User: A tryptophan sits in a loop of this site, amid strands bearing aromatic and acidic side chains. The target is a lipocalin-like domain-containing protein from Flammeovirgaceae.

Target sequence: MKNFIATISLLVFIYFLNGCNPQGKSGDENVQVASMSEGKDLQHVAGTWKLTKYKYGTDSIYSDWPDDLMTKIKLITDSHFTWVSYDNKNVIGSGGGTYAFDGANYTEHIHFFEDEEVDLTGTSASFQIRFDGNTLYQSGYTKEYELDPESLEYVLKDSTWLEEIWERI

Starting minibinder: MSEKFDAREFLRELRSAPKKPAYEALKEAARTLSNEELKAYIFEAAKEHGAEVDEEDVERVFQLAKFEFLGGRNR

This is the structural model for those sequences.
């Protein structure tokens, strides 16, 4: 127990996580209409995609996705998406919802995912996408939110740049 | 050996601890350190956790940490 205890002072628990679930209802109505109006462009994004290469944070070169540790796939239909990460034995994580795609900007509207500490249902995540045949290039920021104990609203805590290469399988 | 270090189990143990102090420290390390510094951090953290690890073990934890903390666990 050497120097790790010194970092524990960053955690104050009794007043932080009250489990107040944000009401994710109001955003879905507008997004649903937008998704229907863009049906023809959805043919390029629809499919089963496997994550194969990545650059996270300040990485300057692509790394191979470590399939022997984890496989990550995303299934995208005309109106919905779901992703799953798994290994030989277990599902590691999953999430899903609806999406909008205008030919370049891909926005996921999150309806469910597994995370016991944060409820992001009703939020959206946007990325830039381009295709080269059966290869999909995705880039943008992932965002980490946490519940503000004073306002009881989720606030952006951090963001991290990513670039990913997915292959249609 | 079937009893050798398991990187996924190591991360699960850190995540399951009350208040998760080692897990949160690893997340901060992954967000602030270079890749080489993060691997060195992981080696020391595993030893402090009581595990005997080699370079392959550290590499596996490193890859899982990059995914979990930087690749967006919720996507």
């Amino acid at each position: 127990m050497k120097n790790f205890i010194a970092t524990i002072s960053l955690l104050v628990f009794i007043y932080f996580l009250n489990g107040c679930n944000p009401q994710g209802k109001s955003g879905d109505e507008n997004v649903q209409v937008a998704s229907m109006s863009e049906g023809k462009d959805l043919q390029h994004v629809a499919g089963t995609w496997k994550l194969t290469k990545y650059k996270y944070g300040t990485d300057s070169i692509y790394s191979d996705w470590p399939d022997d540790l984890m496989t990550k796939i995303k299934l995208i239909t005309d109106s919905h998406f779901t992703w799953v990460s798994y290994d030989n034995k277990n599902v590691i994580g999953s999430g899903g919802g609806t999406y909008a795609f205008d030919g370049a900007n891909y926005t996921e509207h999150i309806h469910f995912f597994e995370d016991e500490e944060v409820d992001l249902t009703g939020t959206s995540a946007s990325f830039q996408i381009r295709f080269d045949g059966n290869t999909l290039y995705q880039s943008g920021y992932t965002k980490e939110y946490e519940l503000d104990p004073e306002s009881l609203e989720y606030v952006l805590k951090d963001s991290t740049w990513l670039e990913e290469i997915w292959e249609r399988i | 050996m079937s009893e050798k270090f398991d990187a996924r189990e190591f991360l699960r143990e850190l995540r399951s601890a009350p208040k998760k102090p080692a897990y949160e420290a690893l997340k901060e390390a992954a967000r602030t350190l270079s890749n080489e510094e993060l691997k060195a951090y992981i080696f020391e953290a595993a030893k402090e956790h009581g595990a005997e690890v080699d370079e392959e073990d550290v590499e596996r934890v490193f890859q899982l940490a990059k995914f979990e903390f930087l690749g967006g666990r919720n996507r």

What is the verdict on the binder substitution Arg75Thr: help, hindrance or neither?

Advisor: Neither, by prediction. All structures and outcomes here come from computation, not experiment. Arg75, in the binder's tail, forms a salt bridge with target Glu164 but lies near the positive Lys72 and Lys74. Threonine gives up both attraction and repulsion, which may cancel, and still touches target Phe127. The starting design remains the template, the best design so far, on which each round builds.

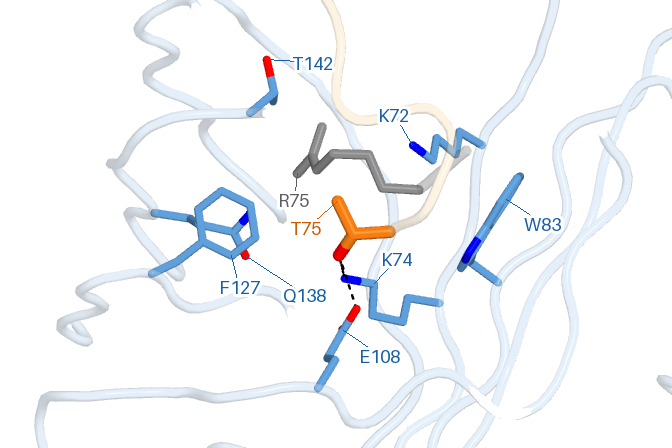
Arg75Thr near target Lys72, Lys74 and Phe127, with the old side chain gray, the new one orange and target residues blue. Here and below, any dashes link polar atoms that lie close in one sampled model; the discussion ignores those that don't recur across predictions.

User: How does Lys27Arg with Gly71Ala fare against the template?

Advisor: Far worse, as modelled. Arg27, in helix 2, keeps lysine's salt bridge to target Glu144, while Ala71, in helix 4, finds no lasting partner. The binder moves, losing links such as that from its Arg31 to target Glu144. Neither substitution can be blamed alone.

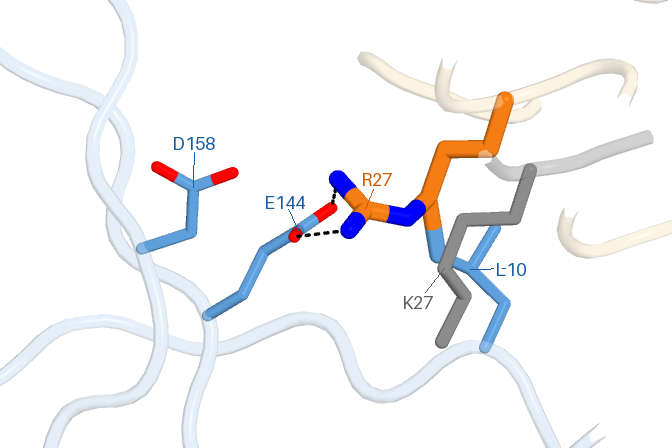
Lys27Arg beside target Glu144 and Asp158.

User: True or false: Lys27Met would outperform the template.

Advisor: False, it is predicted to underperform. Methionine escapes the nearby positive charge of target Lys157, but cannot pair with Glu144 and makes no stable contact. That salt bridge seems worth the repulsion.

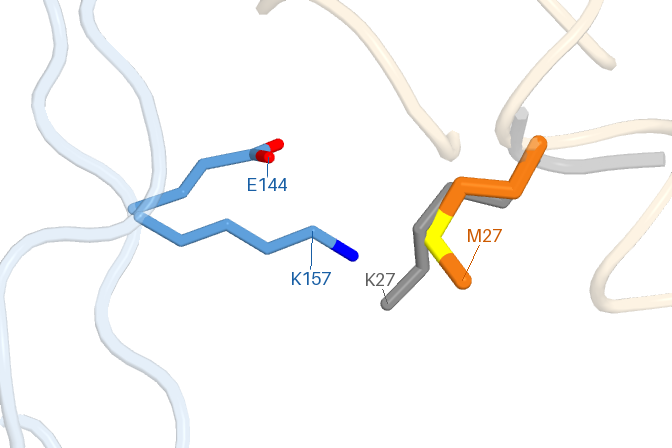
Lys27Met beside target Glu144 and Lys157.

User: Would Arg31Lys with Arg73Lys make the binder better?

Advisor: Probably not; predicted binding looks unchanged. Lys31, in helix 2, still pairs with target Glu144 and Asp158, though arginine's hydrogen bond to Thr160 goes. In the tail, Lys73 loses the salt bridge to target Asp115, but binder Asn74 hydrogen-bonds there instead, perhaps compensating.

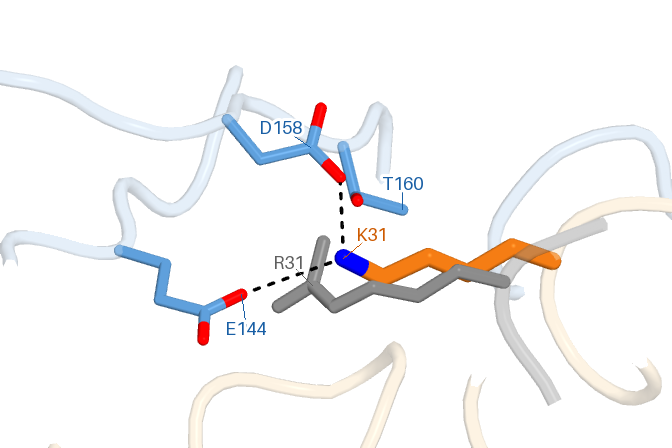
Arg31Lys with target Glu144, Asp158 and Thr160.

User: Is the binder worse after Asn35Arg and Gln63His?

Advisor: No, it is predicted to bind better, and this becomes the template. In helix 3, position 35 trades a hydrogen bond to target Asp59 for one to Ser63 and contact with Ile61. In helix 4, histidine keeps glutamine's contact with target Pro66 and adds Tyr54, which its polar ring both rests against and hydrogen-bonds. The binder resettles, bringing its Lys66 against that tyrosine too. Either substitution, or both, could be responsible.

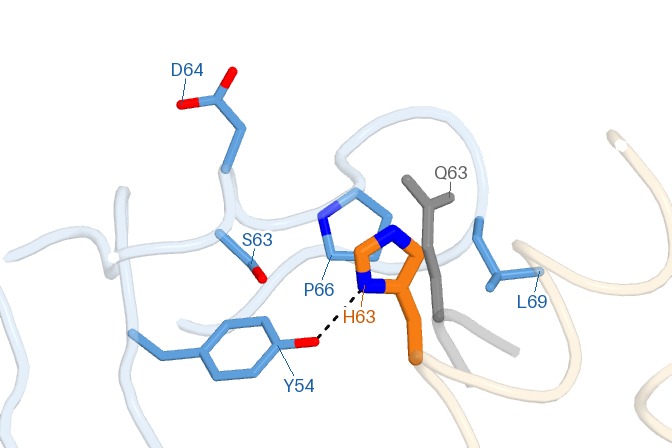
Gln63His with target Tyr54 and Pro66.

User: Do Pro21Met and Arg35Phe together help, hinder or do neither?

Advisor: They are predicted to hinder severely, leaving no reliable bound arrangement to inspect. Phenylalanine cannot supply arginine's hydrogen bond to target Ser63, and replacing Pro21, which only grazes the target, might disturb helix 2. Both explanations are conjecture.

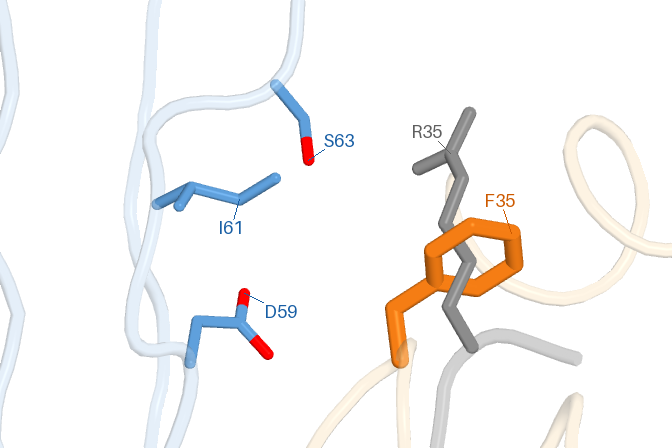
Arg35Phe near target Asp59, Ile61 and Ser63.

User: How does Arg60Tyr compare with the template?

Advisor: It fares worse in the predictions. Arg60, in helix 4, pairs with target Asp68 and lies against Leu69. Tyrosine still reaches both, with a hydrogen bond replacing the salt bridge. A stiff, neutral ring may suit this acidic loop less than a flexible, positive chain.

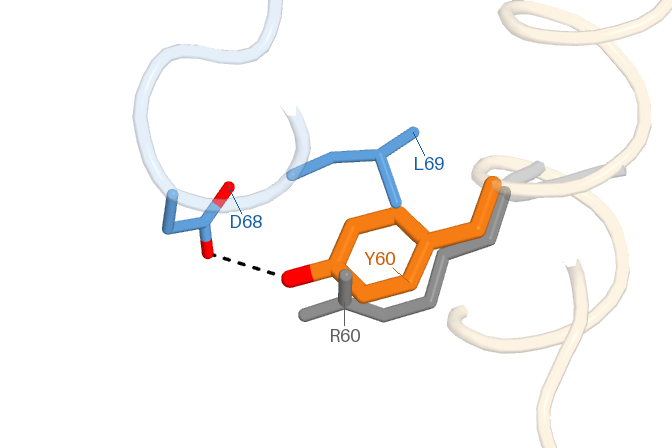
Arg60Tyr with target Asp68 and Leu69.

User: True or false: Gly72Met would beat the template.

Advisor: False, modelled binding is weaker. This tail position keeps its backbone hydrogen bond to target Lys72, so the contacts do not explain the drop. Glycine's small size or backbone freedom may matter.

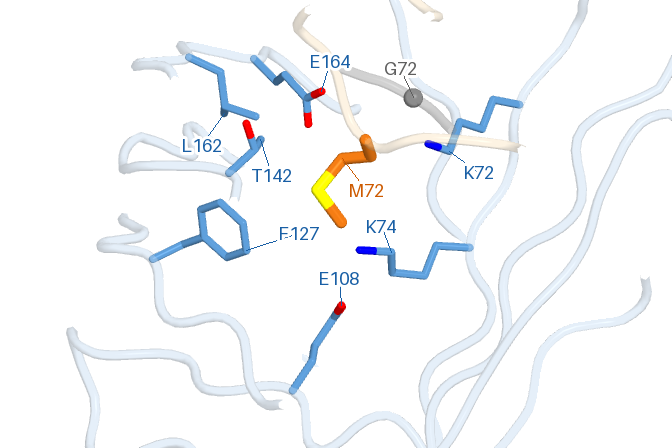
Gly72Met near target Lys72, Lys74 and Phe127.

User: Would Phe67Ile improve the binder?

Advisor: Probably, yes: predicted binding improves, making this the template. Phe67, in helix 4, touches target Trp65, Met70, Ser85 and Ile92. Isoleucine keeps Trp65 and Met70, leaves the others and adds Pro66. A compact hydrophobic side chain may fit this loop more snugly, even though binder Lys66 loses touch with target Tyr56 and binder Gly72 loses its hydrogen bond.

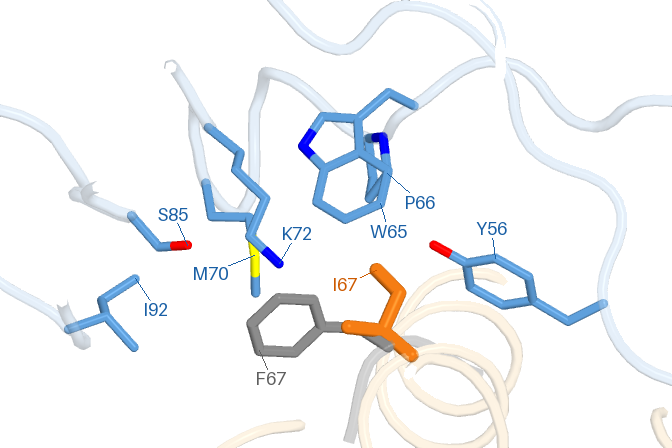
Phe67Ile among target Trp65, Pro66, Met70, Ser85 and Ile92.

User: Is the binder worse with Gly71Leu and Arg75Trp?

Advisor: Yes, it is expected to bind worse, and the template stands. Leu71 meets target Tyr56, which glycine only brushes. Trp75 reaches target Ile110 and Ala125 but abandons Phe127, Leu162 and Glu164. Binder Lys27 also loses its salt bridge to target Glu144. The added bulk apparently fails to repay these losses, though each substitution's share is unknown.

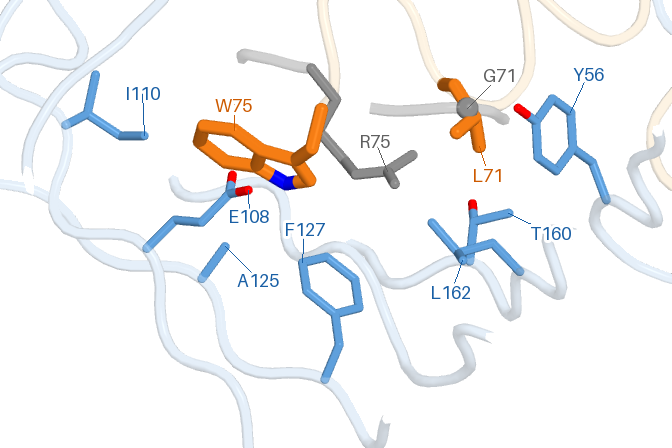
Arg75Trp and Gly71Leu with target Tyr56, Ile110, Ala125 and Phe127.

User: What is the verdict on Arg73Gly?

Advisor: Neither help nor hindrance, as computed. The salt bridge to target Asp115 disappears, the binder repositions, and its Arg75 lets go of target Lys72 and Phe127. These tail contacts seem to contribute little.

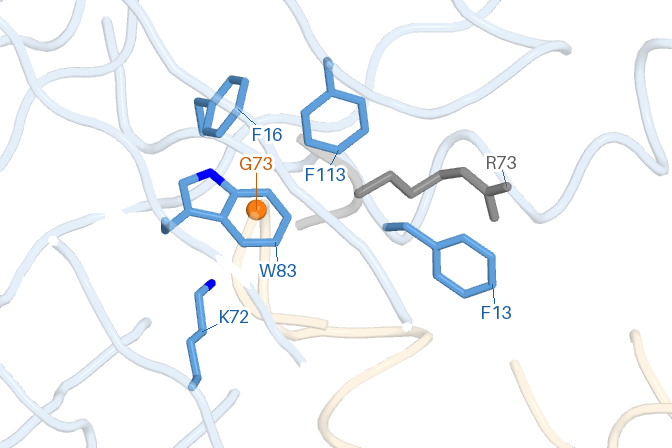
Arg73Gly near target Trp83 and Phe113, with the old binder overlaid on the new pose.

User: How does Lys27Gln with Leu70Tyr fare?

Advisor: Far worse than the template, by prediction. Neutral Gln27 loses the salt bridge to target Glu144, as methionine does. Tyr70, in helix 4, meets the same target residues as leucine, Tyr56 and Thr160, but the binder sits differently and tail contacts slip. The lost charge probably contributes; tyrosine's own effect cannot be separated.

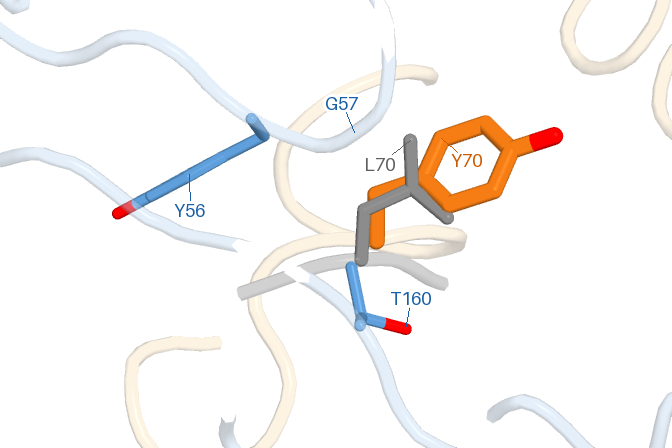
Leu70Tyr with target Tyr56 and Thr160.

User: True or false: Arg8Phe would outperform the template.

Advisor: False, the two are predicted to tie. Arg8, in helix 1, pairs with target Asp87 and hydrogen-bonds to the backbone of Leu69. Phenylalanine instead nestles against target Leu69, Met70 and Ile92, apparently an even exchange of polar for hydrophobic contact.

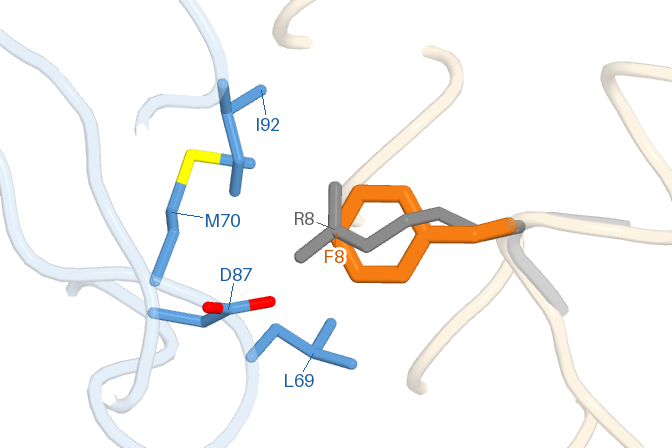
Arg8Phe with target Leu69, Met70, Asp87 and Ile92.

User: Would Arg60Lys make the binder better?

Advisor: Probably not; it looks unchanged in the modelling. Lysine stays against target Leu69 but loses the salt bridge to Asp68. That bridge therefore seems dispensable, and tyrosine's drop more likely reflects its shape or lack of charge.

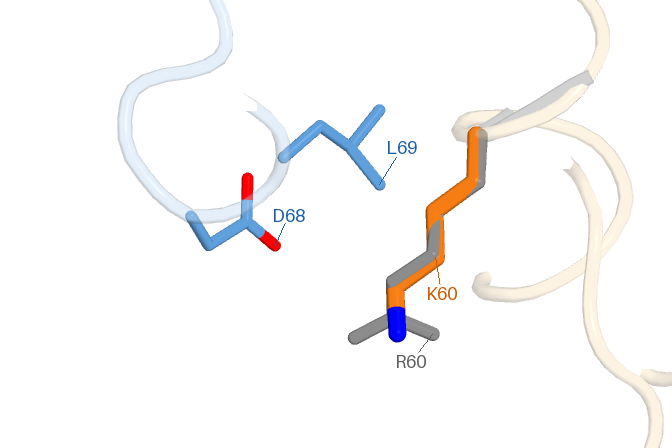
Arg60Lys with target Asp68 and Leu69.

User: Is the binder worse after Leu33Ile and Ile67Glu?

Advisor: Yes, predicted binding is worse. Ile33, in a loop, makes a backbone hydrogen bond to target Thr58, which leucine scarcely reaches. Glu67 gains a salt bridge to target Lys72 but leaves Pro66, and the binder is displaced. Placing a charge against target Trp65 and Met70 is plausibly costly, although this round does not isolate it.

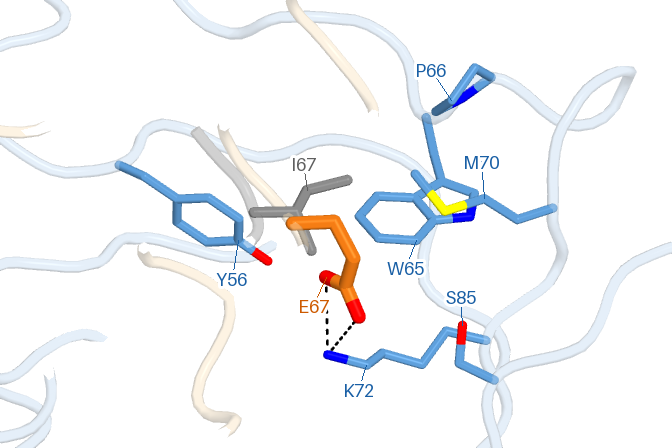
Ile67Glu among target Trp65, Pro66, Met70 and Lys72.

User: Is Phe62Trp a help, a hindrance or neither?

Advisor: Neither, the predictions say. From helix 4, the larger ring settles against target Asp59 and Ser63, which phenylalanine only skims. Meanwhile binder Arg35 leaves target Ile61 and binder Lys66 leaves target Tyr54, so gains and losses may balance.

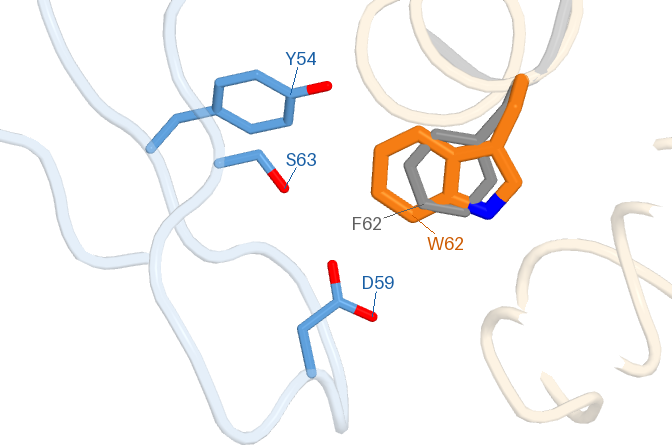
Phe62Trp with target Tyr54, Asp59 and Ser63.

User: Which design comes out best overall?

Advisor: The template carrying Asn35Arg, Gln63His and Phe67Ile. It is predicted to bind far better than the start, with a confidently modelled interface.

Final sequence: MSEKFDAREFLRELRSAPKKPAYEALKEAARTLSREELKAYIFEAAKEHGAEVDEEDVERVFHLAKIEFLGGRNR

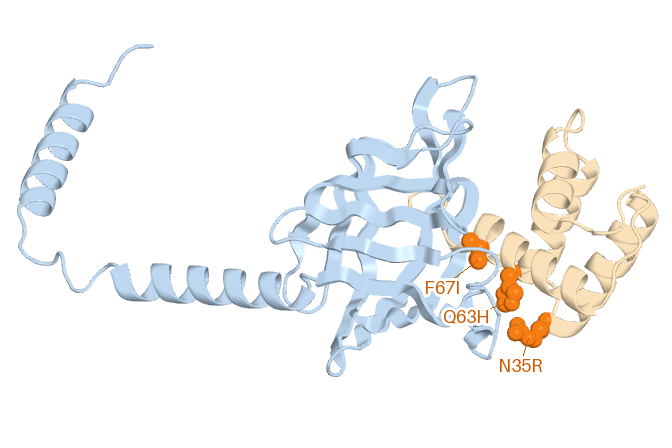
The final complex, target pale blue and binder pale orange, with side chains that differ from the start as orange spheres.

User: What does this target want from a binder?

Advisor: The predictions favor a helix 4 that fits closely against the target's aromatic residues and neighboring loop. That means compact, hydrophobic Ile67 against target Trp65, Pro66 and Met70, with binder Leu70 retained beside target Tyr56. They favor binder His63 and Arg35 as a pair, hydrogen-bonding to target Tyr54 and Ser63. Charge matters most clearly at binder Lys27, opposite target Glu144, while either arginine or lysine appears to serve at binder positions 31 and 60.

Binder positions 8, 62, 73 and 75 each tolerate a substitution without predicted gain, so not every salt bridge is essential. The predictions disfavor a neutral residue at 27, tyrosine at 60 and methionine in place of Gly72. Glutamate at 67, phenylalanine at 35, tyrosine at 70 and extra bulk at 71 are also suspect, though each appears only alongside another substitution.